The starting design was a nanobody directed at a TusA family sulfurtransferase from Intestinimonas, possibly a single domain of that protein. All structures and binding effects here are computational estimates that experiments would have to confirm.

Target sequence: MAVEIDAMGRACPMPVVLAKQALDGGERDVTVVVDNQIAVENLTRLAESQGMTAVSAPREGGFAVRITGERRAAP

Starting nanobody, numbered sequentially along the chain: QVQLQESGGGLVQPGGSLRLSCAASGSSIKYMLMGWYRQAPGKQRELVAAISAGGNPYYADSVKGRFTISRDNAKNTVYLQMNSLKPEDTAVYYCTAISYRPSAEYWGQGTQVTVSS

Predicted complex (target, then binder):
Amino acid sequence: MAVEIDAMGRACPMPVVLAKQALDGGERDVTVVVDNQIAVENLTRLAESQGMTAVSAPREGGFAVRITGERRAAP
Amino acid sequence: QVQLQESGGGLVQPGGSLRLSCAASGSSIKYMLMGWYRQAPGKQRELVAAISAGGNPYYADSVKGRFTISRDNAKNTVYLQMNSLKPEDTAVYYCTAISYRPSAEYWGQGTQVTVSS
């Protein structure tokens, strides 16, 4: 059900690209591990654009950004 | 479980073009993020281009407008069309594939691209 994506050491735009691919593939509980705050901000923005929630927390050497929820439903 | 084999590298003059191919075997690339990295002598490996499973391409600033990544899932192959080549593009180019269920990252052995007069 949940997936973890290791994006430590990956430059922009790879953390967001990997996360979006998982979300487009139907995943709804995705954690992305990153090593810089810009990636955290971009992942948060991605989650918001999808109507989902992003929560970040420290992880050894970086951050874990957990994206959860349902994508915004069509009317 | 995925093996990646690059081809199409070689020697080309500045301003020339090359098309790299990356043939995958062992498993389908249909659900994988595919990419190209390069490494010049004495430099760190850098992302050149990536293409998501859904077909959305991404490029490093240094190659935007000159390189085009594409995928053909039916042939299990990814391509990099390189136009307007510069000496600075000289490097070994590696094909990559990334999956997340299960989490895995695969690399080819690389193909040399040399841009010189």
């Amino acid at each position: 059900m949940a997936v973890e994506i290791d994006a430590m050491g990956r430059a922009c735009p790879m953390p967001v690209v990997l996360a979006k691919q998982a979300l487009d593939g139907g995943e709804r509980d995705v954690t992305v591990v990153v090593d810089n705050q810009i990636a955290v901000e971009n992942l948060t923005r991605l989650a918001e654009s999808q109507g989902m929630t992003a929560v970040s927390a420290p992880r050894e050497g970086g951050f874990a950004v957990r994206i959860t929820g349902e994508r915004r439903a069509a009317p | 479980q995925v093996q990646l084999q690059e081809s199409g590298g070689g020697l080309v003059q500045p301003g020339g073009s090359l098309r790299l191919s990356c043939a995958a075997s062992g498993s389908s690339i249909k659900y994988m993020l595919m990419g190209w990295y390069r490494q010049a002598p004495g430099k760190q490996r850098e992302l050149v281009a990536a293409i998501s499973a859904g077909g959305n391409p991404y490029y490093a600033d240094s190659v935007k407008g000159r390189f085009t990544i594409s995928r053909d899932n039916a042939k299990n192959t990814v391509y990099l069309q390189m136009n307007s080549l510069k000496p600075e593009d000289t490097a070994v180019y590696y094909c990559t594939a990334i999956s997340y269920r299960p989490s895995a990252e695969y690399w080819g052995q690389g193909t040399q691209v040399t841009v010189s007069s």

The binder sat against a helical face of the target. Its L33 (CDR1) lay against target M14, V17 and L18, and its framework L47 against M14. In CDR2, A53 touched target Q21 and hydrogen-bonded to it through the backbone, while Y58 covered target V17. In CDR3, I98 met target L18, and Y100 reached target V3, I5, A22 and E27. Binder R101 and E105 formed salt bridges with target E27 and R10, respectively. Each trial altered the best design so far, called the incumbent.

## Trial 1

Y100L was predicted to be very harmful to binding. The tyrosine had spanned target strand residues V3 and I5, helical A22 and loop E27. With the smaller leucine, the binder could not be placed reliably, suggesting that this design depended on the ring's reach.

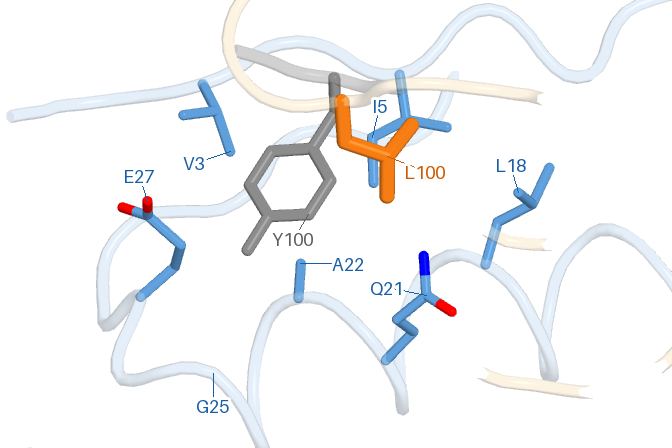
Y100L, overlaid on the earlier pose near target V3, I5, A22 and E27, with the old side chain gray, the new one orange and target residues blue. Throughout, dashed lines are the polar contacts of just the one model drawn; the description keeps to bonds found in a majority of the models.

## Trial 2

With N56Y, the binder was expected to hold the target about as firmly. The CDR2 asparagine had grazed target K20, and the tyrosine found no lasting partner. Target Q21 gained contact with binder Y100 but lost side-on contact with A53. The starting design remained the incumbent.

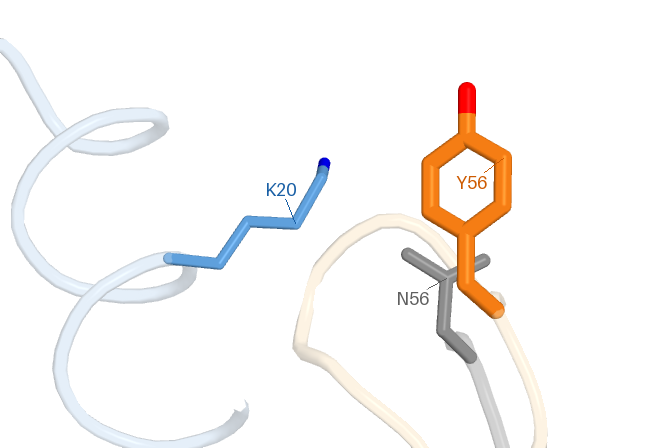
N56Y beside target K20.

## Trial 3

L33A/N56Y/Y100T brought a severe predicted impairment, with no dependable docking. Binder L33 and Y100 had both covered hydrophobic target surface, so shortening them probably cost more than the change at 56, though their shares cannot be separated.

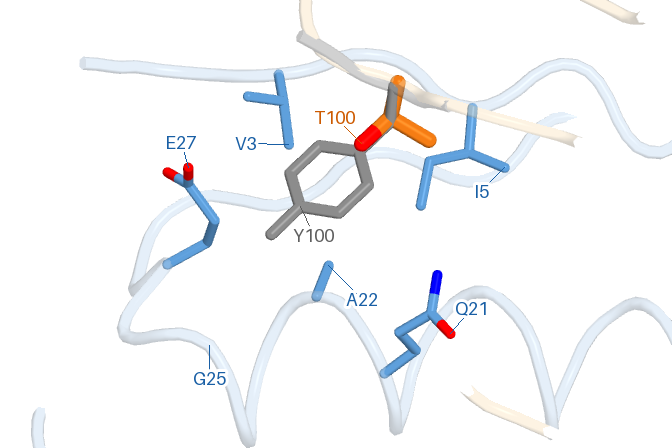
Y100T, overlaid on the earlier pose near target V3, I5, A22 and E27.

## Trial 4

The computed verdict on A53V was essentially unchanged binding. Valine only brushed target Q21, losing the alanine's backbone hydrogen bond, while binder Y100 gained target Q21 and lost V3. The change was not kept.

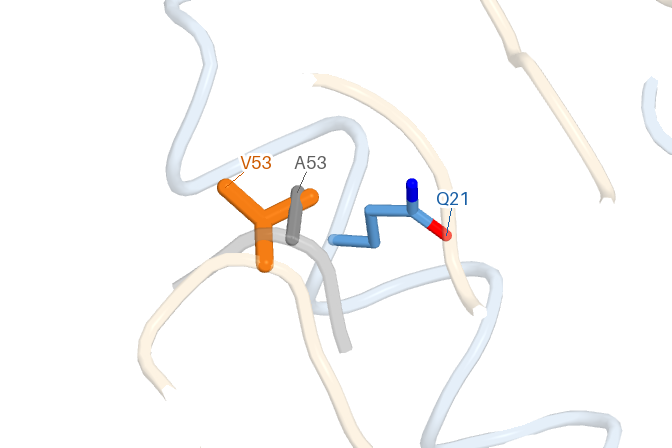
A53V beside target Q21.

## Trial 5

When S52V was introduced, the modelled complex was tighter. Serine had scarcely reached target Q21, whereas valine rested against it, plausibly because its methyl groups suit the glutamine's nonpolar stem. Binder Y31 gained a backbone hydrogen bond to Q21, and Y100 also met that residue, although A53 kept only its hydrogen bond. This became the incumbent.

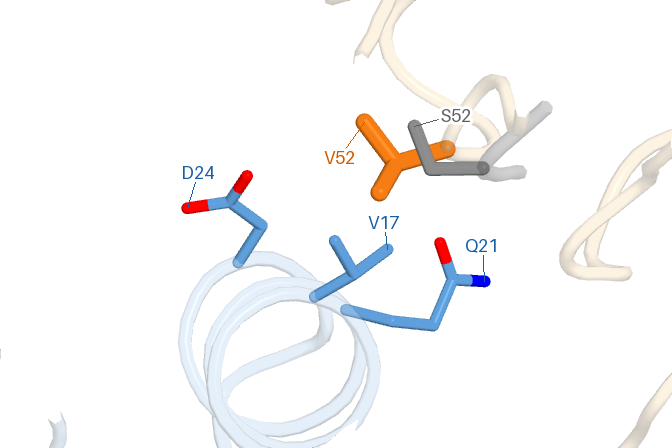
S52V with target V17, Q21 and D24.

## Trial 6

A53V/G54S/E105D was predicted to benefit binding. Binder V53 kept the backbone bond to target Q21 and now leaned on both Q21 and D24. Where glycine had lacked a steady partner, S54 touched and hydrogen-bonded to target D24, a natural pairing of hydroxyl and carboxylate. The shorter D105 preserved the salt bridge to target R10. Binder Y100 left Q21 and gained a hydrogen bond to target E27. All three changes were carried forward, with the credit undivided.

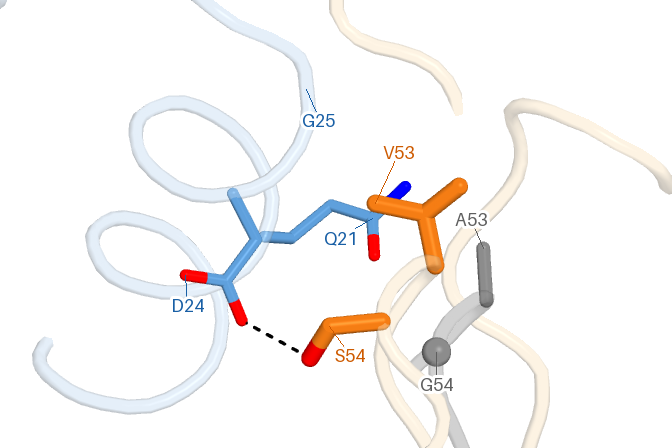
A53V/G54S with target Q21, D24 and G25.

## Trial 7

With Y58K, the binder was expected to hold the target far less firmly, and its position became uncertain. The ring had covered target V17 and K20. Lysine probably offered a poorer surface for the valine while bringing like charges together.

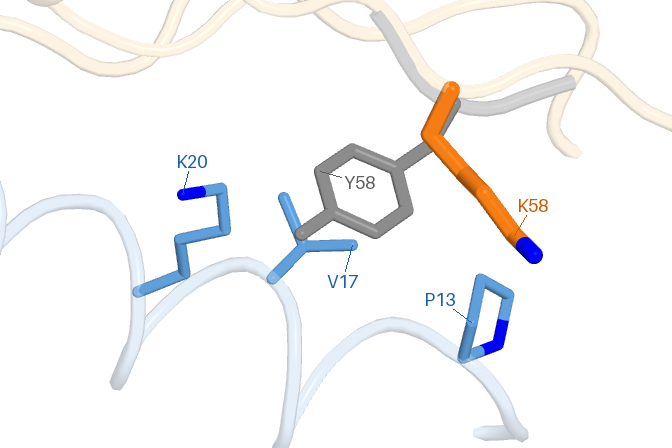
Y58K with target P13, V17 and K20.

## Trial 8

V53I led to a large computed impairment. Isoleucine retained valine's contacts with target Q21 and D24, including the backbone bond, and the only loss was binder Y100's hydrogen bond to target E27. The contacts do not explain so large a drop.

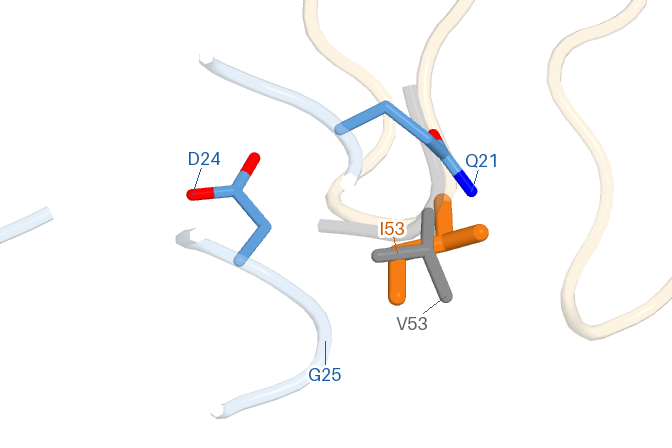
V53I with target Q21, D24 and G25.

## Trial 9

The predicted verdict on D105S was greatly reduced binding. Neutral serine could not replace the aspartate's salt bridge to target R10, and no reliable complex emerged. Since both glutamate and aspartate had made this bridge, the negative charge seems to have mattered.

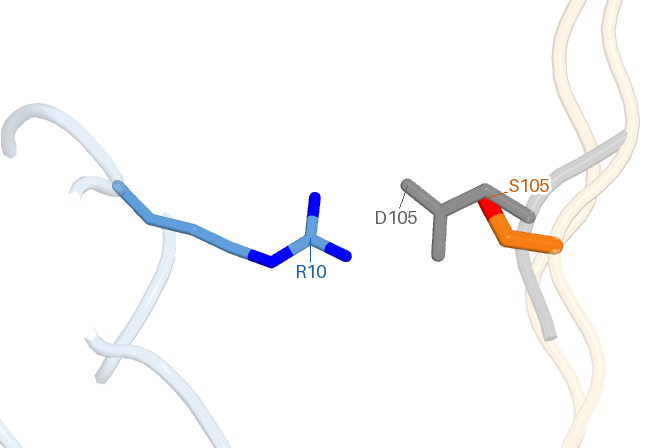
D105S, overlaid on the earlier pose beside target R10.

## Trial 10

When M32S/V52S/D105Q was introduced, the modelled complex was far weaker and its arrangement doubtful. Binder M32 had only skimmed target Q21, but V52 had lain against target K20 and Q21, and D105 had paired with target R10. Earlier single changes point to the lost valine and charge as likely causes.

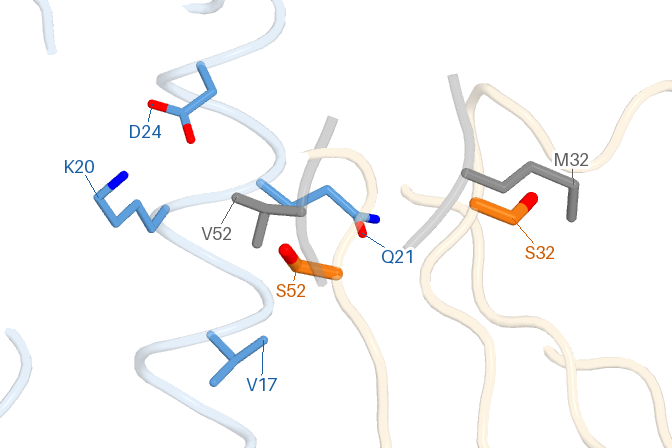
M32S/V52S with target V17, K20, Q21 and D24.

## Trial 11

N56Y was predicted to be beneficial. Asparagine had made only a glancing contact with target K20, whereas tyrosine settled against it, as aromatic rings often do along a lysine's carbon chain. Binder Y58 also gained target V16. The same change had been neutral in trial 2, so the intervening changes, perhaps those in CDR2, apparently positioned the ring. This became the incumbent.

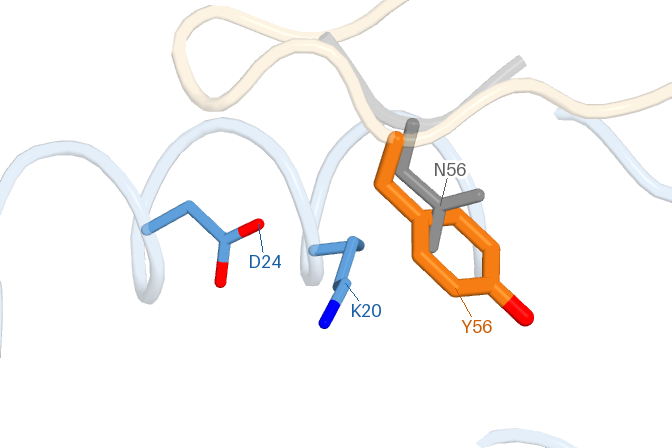
N56Y with target K20 and D24.

## Trial 12

With Y100W, the binder was expected to hold the target less firmly. Tryptophan reached target I5 but gave up the tyrosine's contacts with V3, A22 and E27, including the hydrogen bond. The larger ring may have fitted poorly between helix and strand.

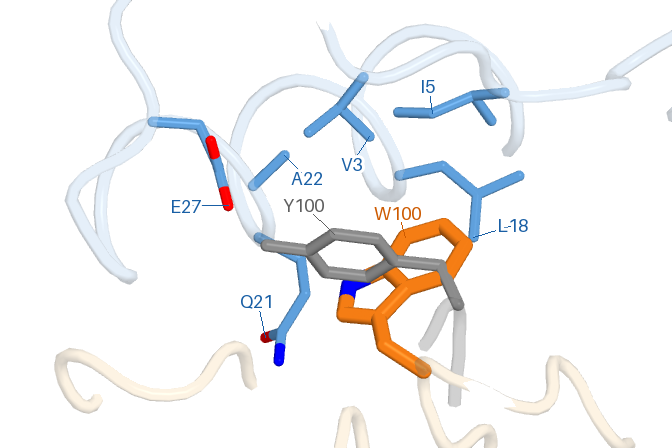
Y100W with target V3, I5, A22 and E27.

## Trial 13

Y31H/L33V/V52W produced a major predicted impairment, leaving no trustworthy binding mode. Binder Y31 had made a backbone bond to target Q21, L33 had covered target V17, L18 and Q21, and V52 had met K20 and Q21. Shortening 33 could have opened a gap, and enlarging 52 could have crowded the helix, but neither was tested alone.

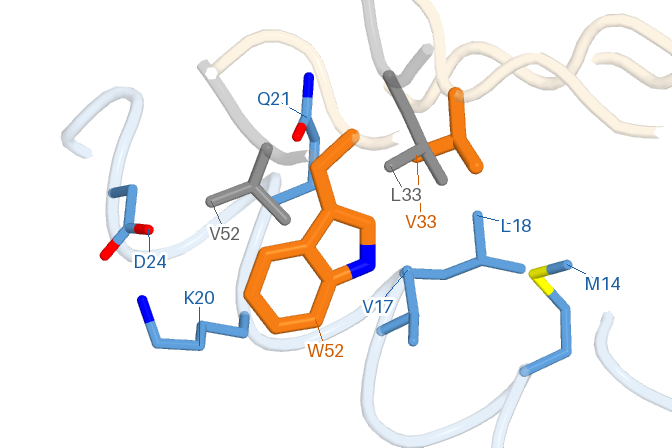
L33V/V52W with target V17, L18, K20 and Q21.

## Trial 14

The computed verdict on Y100D was sharply reduced binding. Aspartate lost the tyrosine's contacts with target V3, A22 and E27 and merely grazed Q21. Binder R101 also lost its salt bridge to E27. A carboxylate was probably ill suited to a nonpolar patch bordered by an acid.

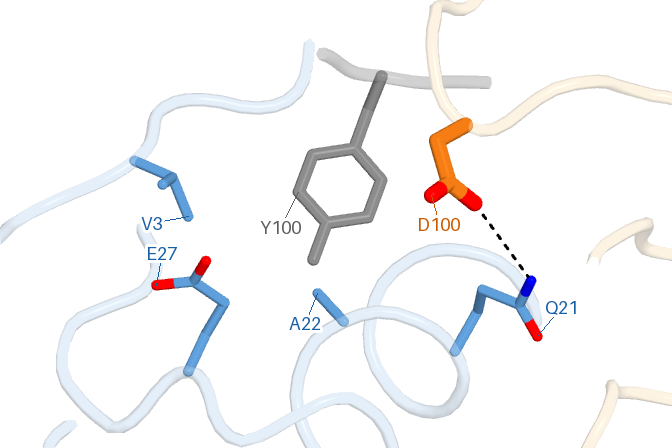
Y100D with target V3, Q21, A22 and E27.

## Trial 15

When V52I/V53M/Y100T was introduced, the modelled complex was much weaker. Binder I52 and M53 kept target Q21 but lost K20 and D24, respectively, and T100 had no lasting contact. Binder S54 came away from D24 and Y56 from K20, though L33 gained target M14. The larger residues may have displaced CDR2, but the loss at 100 could also account for the drop.

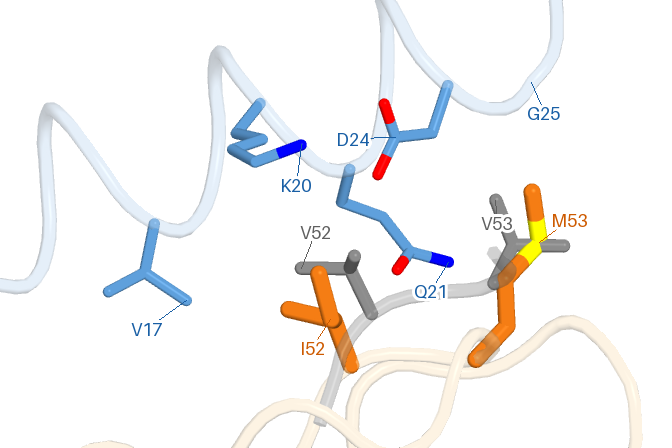
V52I/V53M with target K20, Q21 and D24.

## Trial 16

S54K/I98W/Y100I was predicted to be very harmful, and the binder could not be docked with confidence. The changes replaced the serine bonded to target D24, the isoleucine against target L18 and the tyrosine spanning target V3, A22 and E27. Crowding is plausible, but no single change can be blamed.

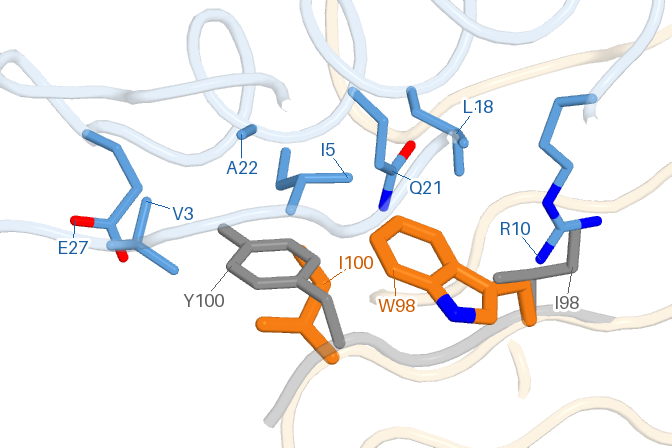
I98W/Y100I, overlaid on the earlier pose near target V3, L18, A22 and E27.

## Trial 17

With Y100L, the binder was expected to hold the target more firmly. Leucine gave up target V3 and E27, kept A22 and gained I5 and Q21, a compact fit for a nonpolar side chain. The same change had fared very badly in trial 1. Perhaps the added CDR2 contacts now anchored the binder well enough to spare the tyrosine's reach. This became the incumbent.

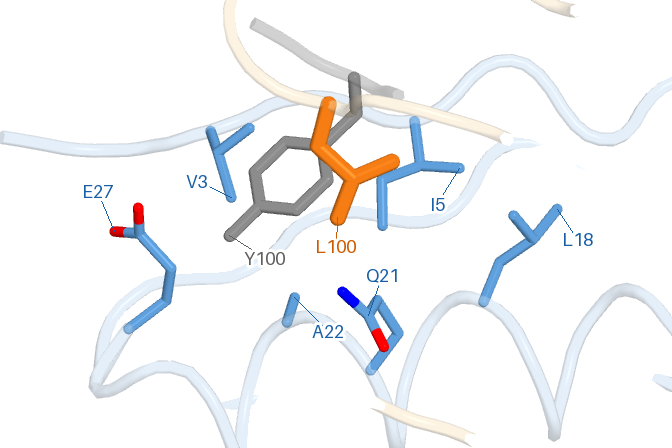
Y100L with target V3, I5, Q21, A22 and E27.

## Trial 18

Y31H/V52S/S54G caused a severe predicted impairment, with no settled placement. Binder Y31 had bonded through the backbone to target Q21, V52 had rested against target K20 and Q21, and S54 had bonded to target D24. Reverting 52 and 54 plausibly removed that CDR2 support, while the histidine's role remains unknown.

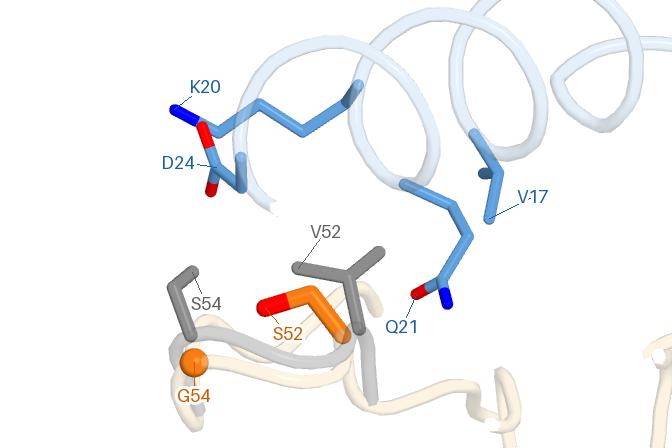
V52S/S54G, overlaid on the earlier pose near target K20, Q21 and D24.

## The best design

The trial 17 design, carrying S52V/A53V/G54S/N56Y/Y100L/E105D, was the best overall. Its interface was modelled with confidence, and its predicted binding was far better than at the start.

Final nanobody: QVQLQESGGGLVQPGGSLRLSCAASGSSIKYMLMGWYRQAPGKQRELVAAIVVSGYPYYADSVKGRFTISRDNAKNTVYLQMNSLKPEDTAVYYCTAISLRPSADYWGQGTQVTVSS

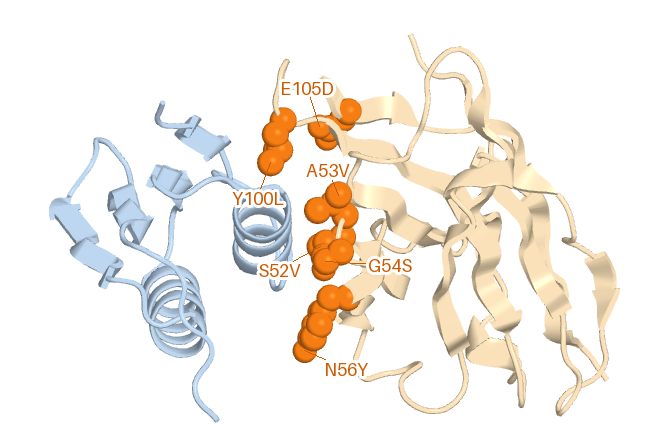
The final complex, with the target pale blue, the binder pale orange and side chains that differ from the start as orange spheres.

## What the target wants

The predictions favor nonpolar cover along the target helix, with binder L47 against P13 and M14, L33 against V17, L18 and Q21, and I98 against L18, although none of these binder positions was varied alone. Around target Q21, they favor compact valines at binder 52 and 53, backbone hydrogen bonds from 31 and 53, and a serine at 54 to meet target D24. Tyrosines at binder 56 and 58 suit target K20 and the neighboring V16 and V17. At the edges, the predictions favor an acid at binder 105 for target R10, and retain R101 opposite target E27.

Binder position 100 appears to need a hydrophobic side chain of suitable size: tyrosine in the starting design, and leucine once the other changes were in place. The predictions argue against aspartate or tryptophan there, isoleucine at 53, lysine at 58 and loss of the charge at 105. The preferences at 56 and 100 depended on the rest of the binder, so they may not transfer as isolated changes.